# Reading an antibody interface on an arginosuccinate synthase-like domain

The starting design is an antibody Fv, a paired VH and VL, sitting on the N-terminal domain of an arginosuccinate synthase-like protein from Eumetazoa. The heavy chain covers an exposed patch of β-strands and the loops beside it; the light chain leans on a neighboring helix.

Target sequence: MAEPPCKKPNKDGEPQIVVLAYSGGLDTSCILLWLIEQGYDVIAYTADVGQDDDFEEIRTKALKVGAKKVIHSSEVAQST

Starting design: VH: QVQLQQPGAELVKPGASVKLSCKASGYTFTNAFMHWVKQRPGHGLEWIGEIFPLFNYINYNEKIQKKATLTADKSSSTAFMQLSSLTSEDSAVYYCAREYPSDGNSVWGAGTTVTVSS VL: DILLTQSPAILSVSPGERVSFSCRASQSVEKYLHWYQQRTNGSPRLLIKYATTLHSGIPSRFSGSGSGTDFTLSINSVESEDIANYYCQQTFSTRPTFGSGTKLEIK

Modelled complex:
């Protein structure tokens, strides 16, 4: 199967960071794994689903797939 | 070459506020998390919170009384922590520390010693 | 909250001996467990990240092992400069926590 052409090398020794909107579903889990395999540092960005337990379940799944950090949309300040 | 510069000491009166600075250099400021950690004399390390300047994402330690407000100034590459309504329990060394998610590089400032004296 | 229990509180060894530091988590943190050294009057210094990965610039006598709930930091031949407090930290949960620390003394 052909690989997508989305390599972005970092020449300064800093990791290349990708922020991925992550639902915990199959499609975003496959994208997450693919980005990790390409050498990106992935921050999984999750939307509020109405319960803290749902966020923690999605967070745990993202970390188990290999995300290095998970942030939640309800914790982002409105100034961004 | 990554450095976090903190002032060495702050002497403040009870009930006052103080704004601690952490000036970053040697990396892309917006692309890393900045953590703040408290250490009282003879005690371990207590995590206060973190900020990711790119999105202004802020996460505070919910298990402690909120004393801190975290901000970041992207133009000066400086993170700030304001501590309010100071008491003697707030006398401590306060560290800033940088985290990149994947390389786990944790660079720490030298710490600011805050002394709350009546 | 995830509690990190470090034991023992004090380790006292002779130079050149192997020493091991224990950190136990109250629930699984997978490999999101990190080790720090803090010398007297110094800032914490990252030693081991993600349970087993030696941080850049840290001497190879330091190593880490474990996953889940049981973690070990080891120094295979202790040197006098290793006198310090050692802390574990988990970043698995949204609120990172530190262990209470183990003080290393050298006879």
């Amino acid at each position: 199967m052909a690989e997508p052409p989305c390599k972005k090398p970092n020449k300064d020794g800093e990791p290349q960071i990708v922020v991925l909107a992550y639902s915990g579903g199959l499609d975003t889990s496959c994208i997450l794994l693919w980005l990790i395999e390409q050498g990106y540092d992935v921050i999984a960005y999750t939307a509020d689903v109405g319960q803290d337990d749902d966020f923690e379940e999605i967070r745990t799944k993202a970390l188990k797939v290999g995300a290095k950090k998970v942030i939640h949309s309800s914790e982002v300040a409105q100034s961004t | 070459q990554v450095q976090l510069q903190q002032p060495g000491a702050e002497l403040v009166k009870p009930g006052a506020s103080v704004k601690l600075s952490c000036k970053a250099s040697g990396y892309t400021f917006t692309n890393a998390f900045m953590h703040w950690v408290k250490q009282r004399p003879g005690h371990g390390l207590e995590w206060i919170g973190e900020i990711f300047p790119l999105f202004n994402y802020i996460n505070y330690n919910e298990k402690i009384q909120k004393k801190a407000t975290l901000t970041a100034d992207k133009s000066s590459s400086t993170a700030f922590m304001q501590l309010s309504s100071l008491t003697s329990e707030d006398s401590a060394v306060y560290y800033c520390a940088r985290e990149y998610p994947s390389d786990g590089n944790s660079v720490w400032g030298a710490g600011t010693t805050v002394t709350v004296s009546s | 909250d995830i509690l990190l229990t470090q034991s023992p509180a004090i380790l006292s060894v002779s130079p050149g001996e192997r020493v091991s530091f224990s950190c136990r988590a109250s629930q699984s943190v997978e490999k999101y467990l990190h080790w720090y050294q803090q010398r007297t009057n110094g800032s914490p210094r990252l030693l081991i990240k993600y349970a087993t990965t030696l941080h850049s610039g840290i001497p190879s006598r330091f190593s880490g092992s474990g996953s889940g709930t049981d973690f070990t930091l080891s120094i295979n031949s202790v040197e006098s400069e290793d006198i310090a407090n050692y802390y574990c930290q988990q970043t698995f949960s949204t609120r990172p926590t530190f262990g209470s620390g183990t003080k290393l003394e050298i006879k």

Binder residues carry H: or L: for their chain and are numbered straight along it; residues without a prefix belong to the target. Every structure and binding effect described here is computed, not measured.

In the starting model, H:Phe33, H:Phe52 and H:Phe55 cover a greasy strip made of Val19, Ile43, Ile71 and Val76. H:Glu50 and H:Glu99 form salt bridges with Lys69. H:Tyr57 lies over Ile71, Glu75 and Val76, while H:Thr28 and H:Tyr100 meet Glu14. On the light chain, L:Tyr32 and L:Phe92 reach Leu63, and L:Glu30 pairs with Lys64.

Each trial modifies the reference, meaning the best design so far. Its changes are kept, all together, only if the result is predicted to be better.

## The strand patch and the light-chain loops

Trial 1 combines H:Phe33Tyr and L:Ser93Thr. Predicted binding is sharply reduced, so the reference stays. H:Phe33 rests on Ile43, Lys69 and Ile71, and L:Ser93 hydrogen-bonds to Arg59 through its backbone. The variant has no reliable placement, so its new contacts can't be read. Tyrosine's added hydroxyl may suit this greasy spot poorly, but the two changes are not separated.

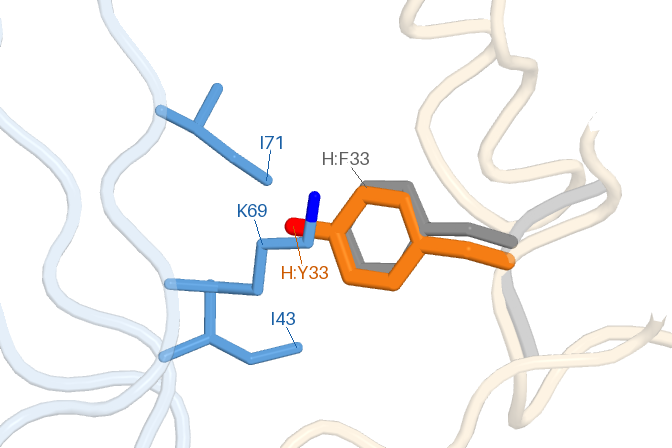
H:Phe33Tyr beside Ile43, Lys69 and Ile71, with the old side chain gray, the new one orange and the target residues blue. Only one of the repeated predictions is pictured each time, with dashes for its possible hydrogen bonds; the text counts only contacts that most of the models share.

Trial 2 pairs H:Phe55Val with L:Phe92Tyr. The variant outperforms the reference in silico, and both changes carry forward. H:Phe55 covers Val19, Ile71 and Val76; the smaller valine only grazes the last two. L:Tyr92 keeps the backbone hydrogen bond to Arg59 and the contact with Leu63, but loses Thr60. Fewer contacts don't explain a gain, and neither change can claim it alone.

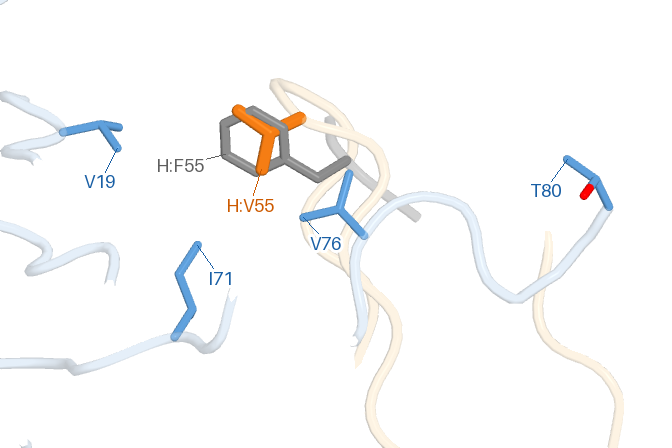
H:Phe55Val near Val19, Ile71 and Val76.

Trial 3 brings H:Tyr27His, H:Pro101Tyr, L:Tyr50Arg and L:Ser93Met. It is a far poorer predicted binder, and the reference holds. H:Pro101 fits against Ile43, Lys68 and Lys69, while L:Tyr50 lightly touches Lys68. No dependable pose emerges for the variant. Arginine near Lys68 plausibly adds charge repulsion, though any of the four could be responsible.

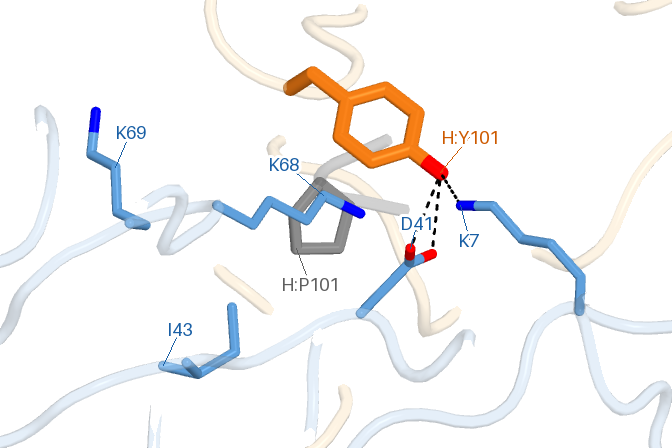
H:Pro101Tyr near Asp41, Ile43, Lys68 and Lys69.

## Around Glu75 and the CDR-H3 tip

Trial 4 makes H:Tyr57Phe, H:Tyr100Glu and L:Glu30Ile. The set is predicted to destabilize the complex severely and is dropped. In the reference, H:Tyr57 hydrogen-bonds to Glu75, H:Tyr100 does the same with Glu14, and L:Glu30 holds a salt bridge with Lys64. The model can't place the variant with confidence. All three changes remove a polar or charged partner, and a glutamate facing Glu14 probably repels it.

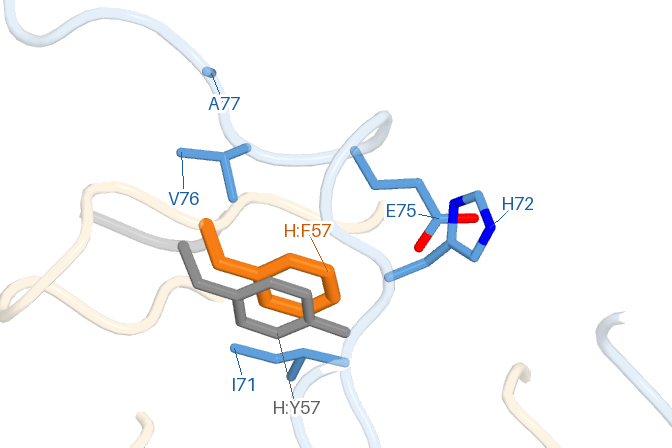
H:Tyr57Phe near Ile71, Glu75 and Val76.

Trial 5 tests H:Asn56Ser, H:Tyr100Asn and H:Ser102Asp. Predicted binding is reduced, and nothing carries over. H:Ser56 keeps its backbone pairing with Ala77, but H:Asn100 loses the contacts with Glu14 and Pro15. H:Ser102 had hydrogen-bonded to Asp41; H:Asp102 instead sets like charge beside it, while gaining a salt bridge with Lys68. That repulsion and the lost tyrosine are both plausible costs.

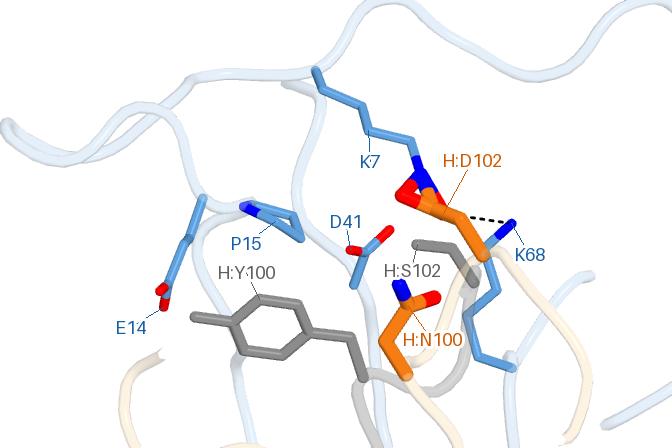
H:Tyr100Asn and H:Ser102Asp near Glu14, Pro15, Asp41 and Lys68.

Trial 6 introduces H:Tyr27Gln, H:Tyr57Asn and H:Asn59Gln. The result is predicted to bind worse than the reference, which remains in place. H:Asn57 still touches Ile71 but gives up Glu75, and both new side chains at 57 and 59 hydrogen-bond to the backbone of His72. The antibody shifts, and H:Thr28 and H:Tyr100 lose their hydrogen bonds to Glu14. The new polar contacts seemingly don't repay those losses.

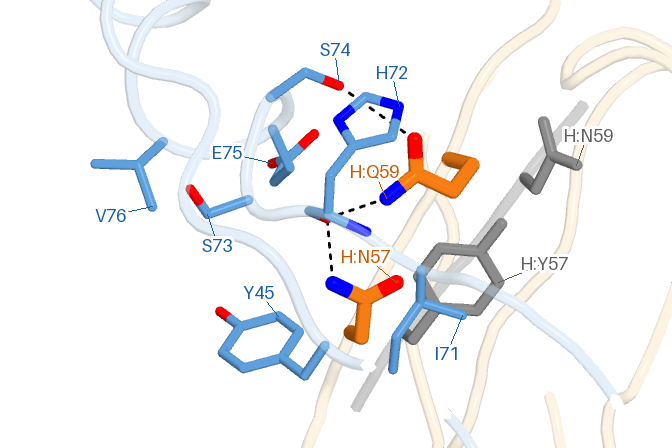
H:Tyr57Asn and H:Asn59Gln near Ile71, His72 and Glu75.

## CDR-H1 and the center of the patch

Trial 7 groups H:Gly26Asp, H:Phe33Ile, H:Pro101Leu and H:Ser102Tyr. It underperforms the reference in silico by a wide margin and is set aside. H:Phe33 and H:Pro101 share Ile43 and Lys69, with H:Ser102 hydrogen-bonded to Asp41 next door. No trustworthy interface is left to inspect. Isoleucine is greasy but lacks phenylalanine's flat ring, which may matter here; the other changes cloud the test.

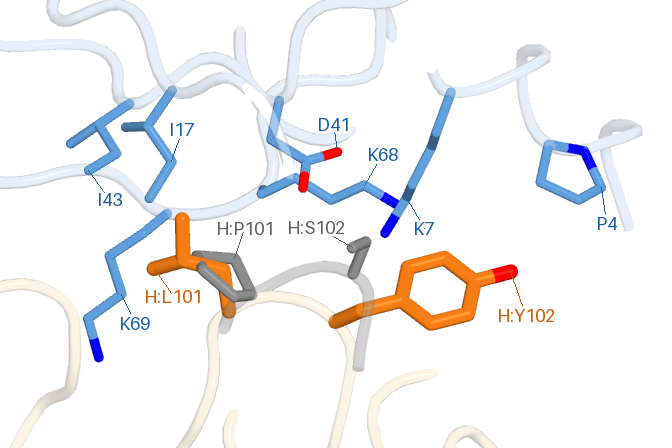
H:Pro101Leu and H:Ser102Tyr near Asp41, Ile43, Lys68 and Lys69.

Trial 8 joins H:Tyr27Asn, H:Phe33Ile and L:Tyr32Asp. Again the predicted loss is large, and the reference is untouched. H:Tyr27 only brushes Lys11 and Glu14, but L:Tyr32 rests on Leu63 and hydrogen-bonds to the backbone of Leu63 and Ala67. The variant's placement is too uncertain to show what replaces this. A charged aspartate is likely a poor match for Leu63, though its share of the loss is unknown.

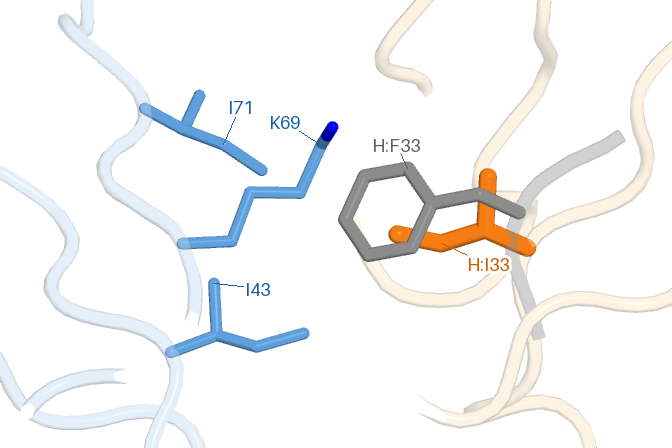
H:Phe33Ile near Ile43, Lys69 and Ile71.

Trial 9 carries H:Phe52Gln and H:Ile58Arg. The pair is predicted to bind much worse, leaving the reference as it was. H:Phe52 lies on Ile43, and H:Ile58 pairs backbone to backbone with Glu75. The new arrangement can't be trusted in detail. Both changes put polar groups where greasy ones were, a likely problem beside Ile43, but they aren't tested apart.

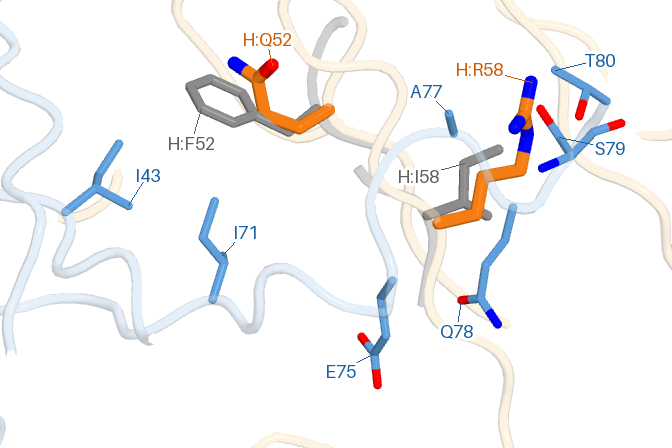
H:Phe52Gln and H:Ile58Arg, laid onto the earlier design's pose, near Ile43, Ile71, Glu75 and Ala77.

## CDR-H2 and its charged neighbors

Trial 10 has H:Tyr57Ser, H:Glu99Arg and L:Tyr92Asn. Predicted binding falls steeply, and the changes are discarded. This time the contacts are readable: H:Ser57 keeps Ile71 but loses Glu75, H:Arg99 swaps a salt bridge with Lys69 for like charge, and L:Asn92 merely grazes Arg59. The charge reversal is a natural suspect, without being proven the main one.

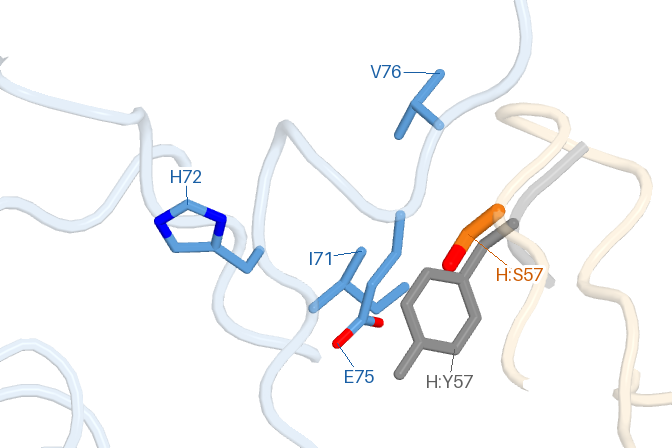
H:Tyr57Ser near Ile71, Glu75 and Val76.

Trial 11 couples H:Val55Thr with H:Tyr57Glu. The complex is predicted to be strongly destabilized, so the reference continues. H:Val55 lightly touches Ile71 and Val76, while H:Tyr57 rests on Ile71 and hydrogen-bonds to Glu75. The variant yields no clear binding mode. A glutamate at 57 would probably repel Glu75; the effect of threonine can't be isolated.

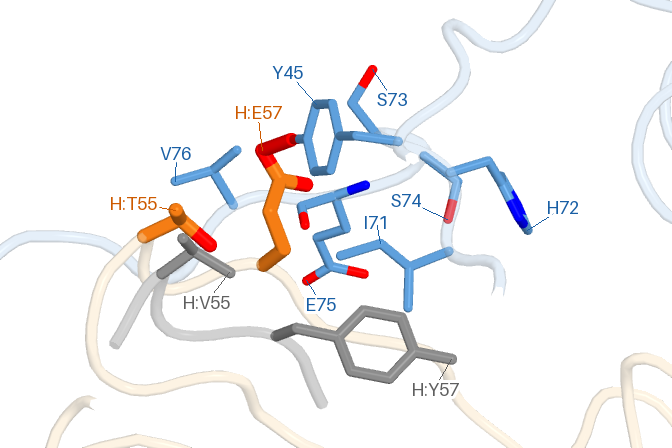
H:Val55Thr and H:Tyr57Glu near Ile71, Glu75 and Val76.

Trial 12 assembles H:Phe33Tyr, H:Glu50Asn, H:Tyr57Trp and L:Tyr92Phe. It is a much poorer predicted binder and goes no further. H:Glu50 has a salt bridge with Lys69 that neutral asparagine cannot form, a plausible contributor. L:Tyr92Phe restores the starting residue. With four changes and no firm pose, blame can't be divided.

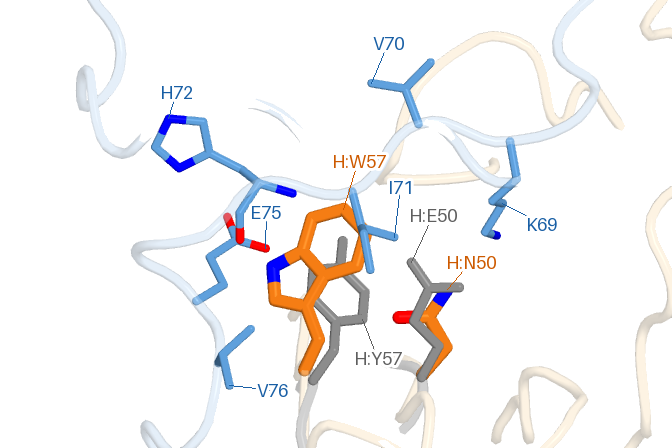
H:Glu50Asn and H:Tyr57Trp, laid onto the earlier design's pose, near Lys69, Ile71 and Glu75.

Trial 13 applies H:Phe33Lys, H:Ile58Val, L:Tyr92Trp and L:Ser93Phe. Predicted binding is greatly reduced; the reference is retained. H:Phe33 sits against Lys69 as well as two isoleucines, so a lysine there likely adds repulsion and loses greasy cover. Both light-chain positions hydrogen-bond to Arg59 through their backbones. The model doesn't reveal whether their bulkier replacements keep those bonds.

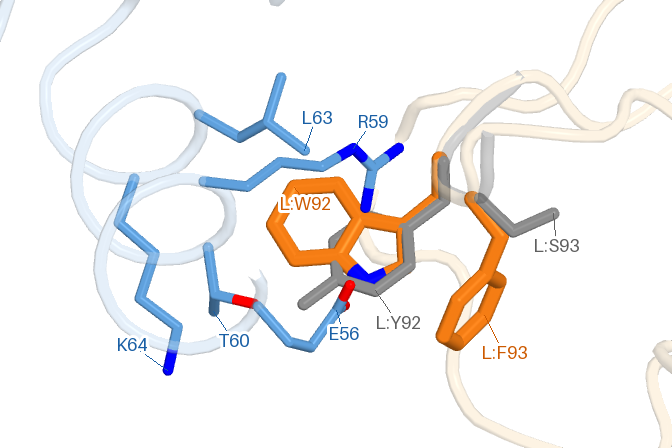
L:Tyr92Trp and L:Ser93Phe, laid onto the earlier design's pose, near Arg59, Thr60 and Leu63.

## The tips of CDR-H2 and CDR-H3, with CDR-L1

Trial 14 contains H:Leu54Tyr, H:Tyr57His, H:Ser102Ala and H:Asp103Thr. The set is predicted to stabilize the complex, and all four changes join the reference. H:Tyr54 settles on Val19, which leucine only skimmed. H:His57 touches Ile71 and Ser73, H:Ala102 trades hydrogen bonds for simple contact with Asp41, and H:Thr103 reaches Pro15. The antibody shifts, moving H:Thr28 from Glu14 to Asp12. Broader aromatic cover at 54 may help, but the gain belongs to the group.

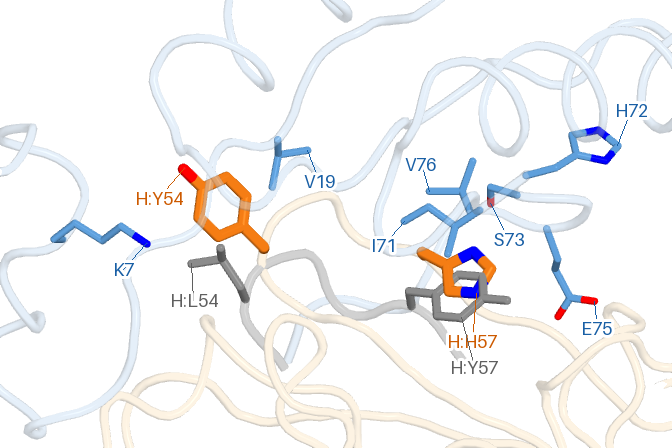
H:Leu54Tyr and H:Tyr57His near Val19, Ile71, Ser73 and Glu75.

Trial 15 tries H:Tyr27His, H:Tyr54Arg, H:Ile58Val and L:Tyr32Gly. This version is predicted to bind far worse and is not adopted. H:Arg54 stays on Val19 and hydrogen-bonds to the backbone of Ile17. However, H:Val58 loses Glu75 and Ala77, and L:Gly32 loses its light touch on Leu63. Both are smaller than what they replace, which may explain the missing contacts, if not the full drop.

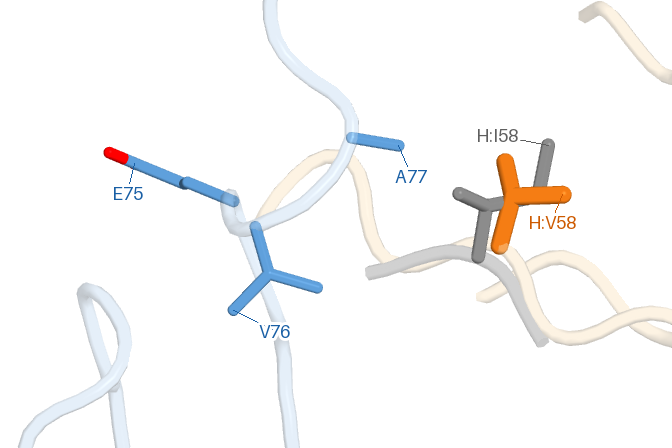
H:Ile58Val near Glu75, Val76 and Ala77.

Trial 16 consists of H:Phe52Leu, L:Lys31Gly and L:Tyr32Phe. Predicted binding is improved, and the three changes become part of the reference. H:Leu52 meets Ile17 and Ile43 instead of Val19 and Ile71. L:Phe32 rests on Leu63 and Lys68, whereas position L:31 has no steady contact before or after. The pose shifts again, returning H:Thr28 to Glu14. Phenylalanine's less polar ring plausibly suits Leu63, though its effect isn't isolated.

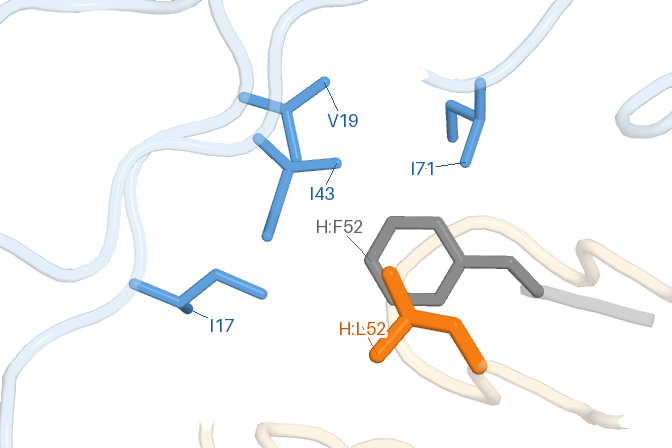
H:Phe52Leu near Ile17, Val19, Ile43 and Ile71.

Trial 17 links H:Phe33Tyr and L:Tyr50Val. The predicted loss is large, and the reference survives unchanged. H:Phe33 again covers Ile43, Lys69 and Ile71, while L:Tyr50 now rests on Lys68. No settled pose shows what becomes of either contact. An extra hydroxyl at 33 and a smaller, non-aromatic side chain at L:50 are both possible causes.

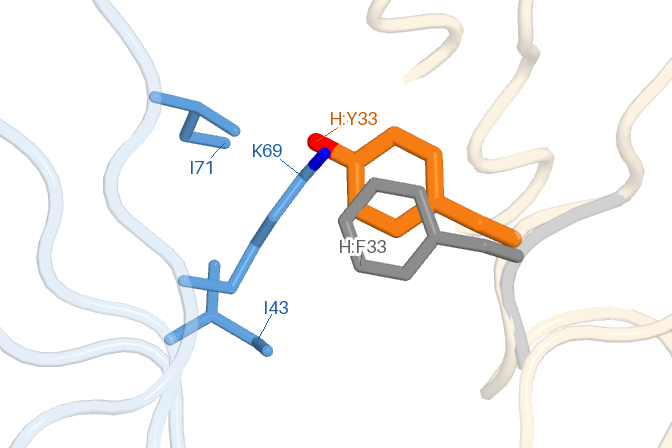
H:Phe33Tyr, laid onto the earlier design's pose, near Ile43, Lys69 and Ile71.

## The whole interface

The best design overall is the one from trial 16, which also carries the changes kept from trials 2 and 14. It is predicted to bind far better than the start, with a confidently modelled interface.

Final design: VH: QVQLQQPGAELVKPGASVKLSCKASGYTFTNAFMHWVKQRPGHGLEWIGEILPYVNHINYNEKIQKKATLTADKSSSTAFMQLSSLTSEDSAVYYCAREYPATGNSVWGAGTTVTVSS VL: DILLTQSPAILSVSPGERVSFSCRASQSVEGFLHWYQQRTNGSPRLLIKYATTLHSGIPSRFSGSGSGTDFTLSINSVESEDIANYYCQQTYSTRPTFGSGTKLEIK

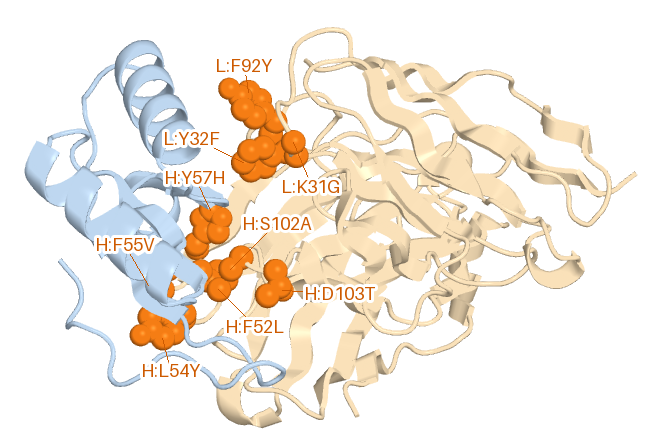
The whole final complex, with the target pale blue, the binder pale orange and the side chains that differ from the start shown as orange spheres.

For this target, the predictions favor a greasy heavy-chain center. Keep phenylalanine at H:33: every set replacing it with tyrosine, isoleucine or lysine does much worse, though always alongside other changes. Around it, leucine at H:52, tyrosine at H:54 and valine at H:55 cover Ile17, Val19, Ile43 and Val76 in the final model. H:Pro101 and H:Ile58 also look worth keeping.

Charge should complement the target: acids at H:50 and H:99 face Lys69, so avoid a base there. Avoid acids at H:100 near Glu14, at H:102 near Asp41 and at H:57 near Glu75. Histidine at H:57, which touches Ile71 and hydrogen-bonds to Glu75 in the final model, and small alanine at H:102 both sit in favored sets.

On the light chain, the predictions favor phenylalanine at L:32 against Leu63, and tyrosine at L:50 and L:92 by Lys68 and Leu63. L:Ser93 is best left alone. Since most changes were tested in groups, treat these as preferences to check one at a time.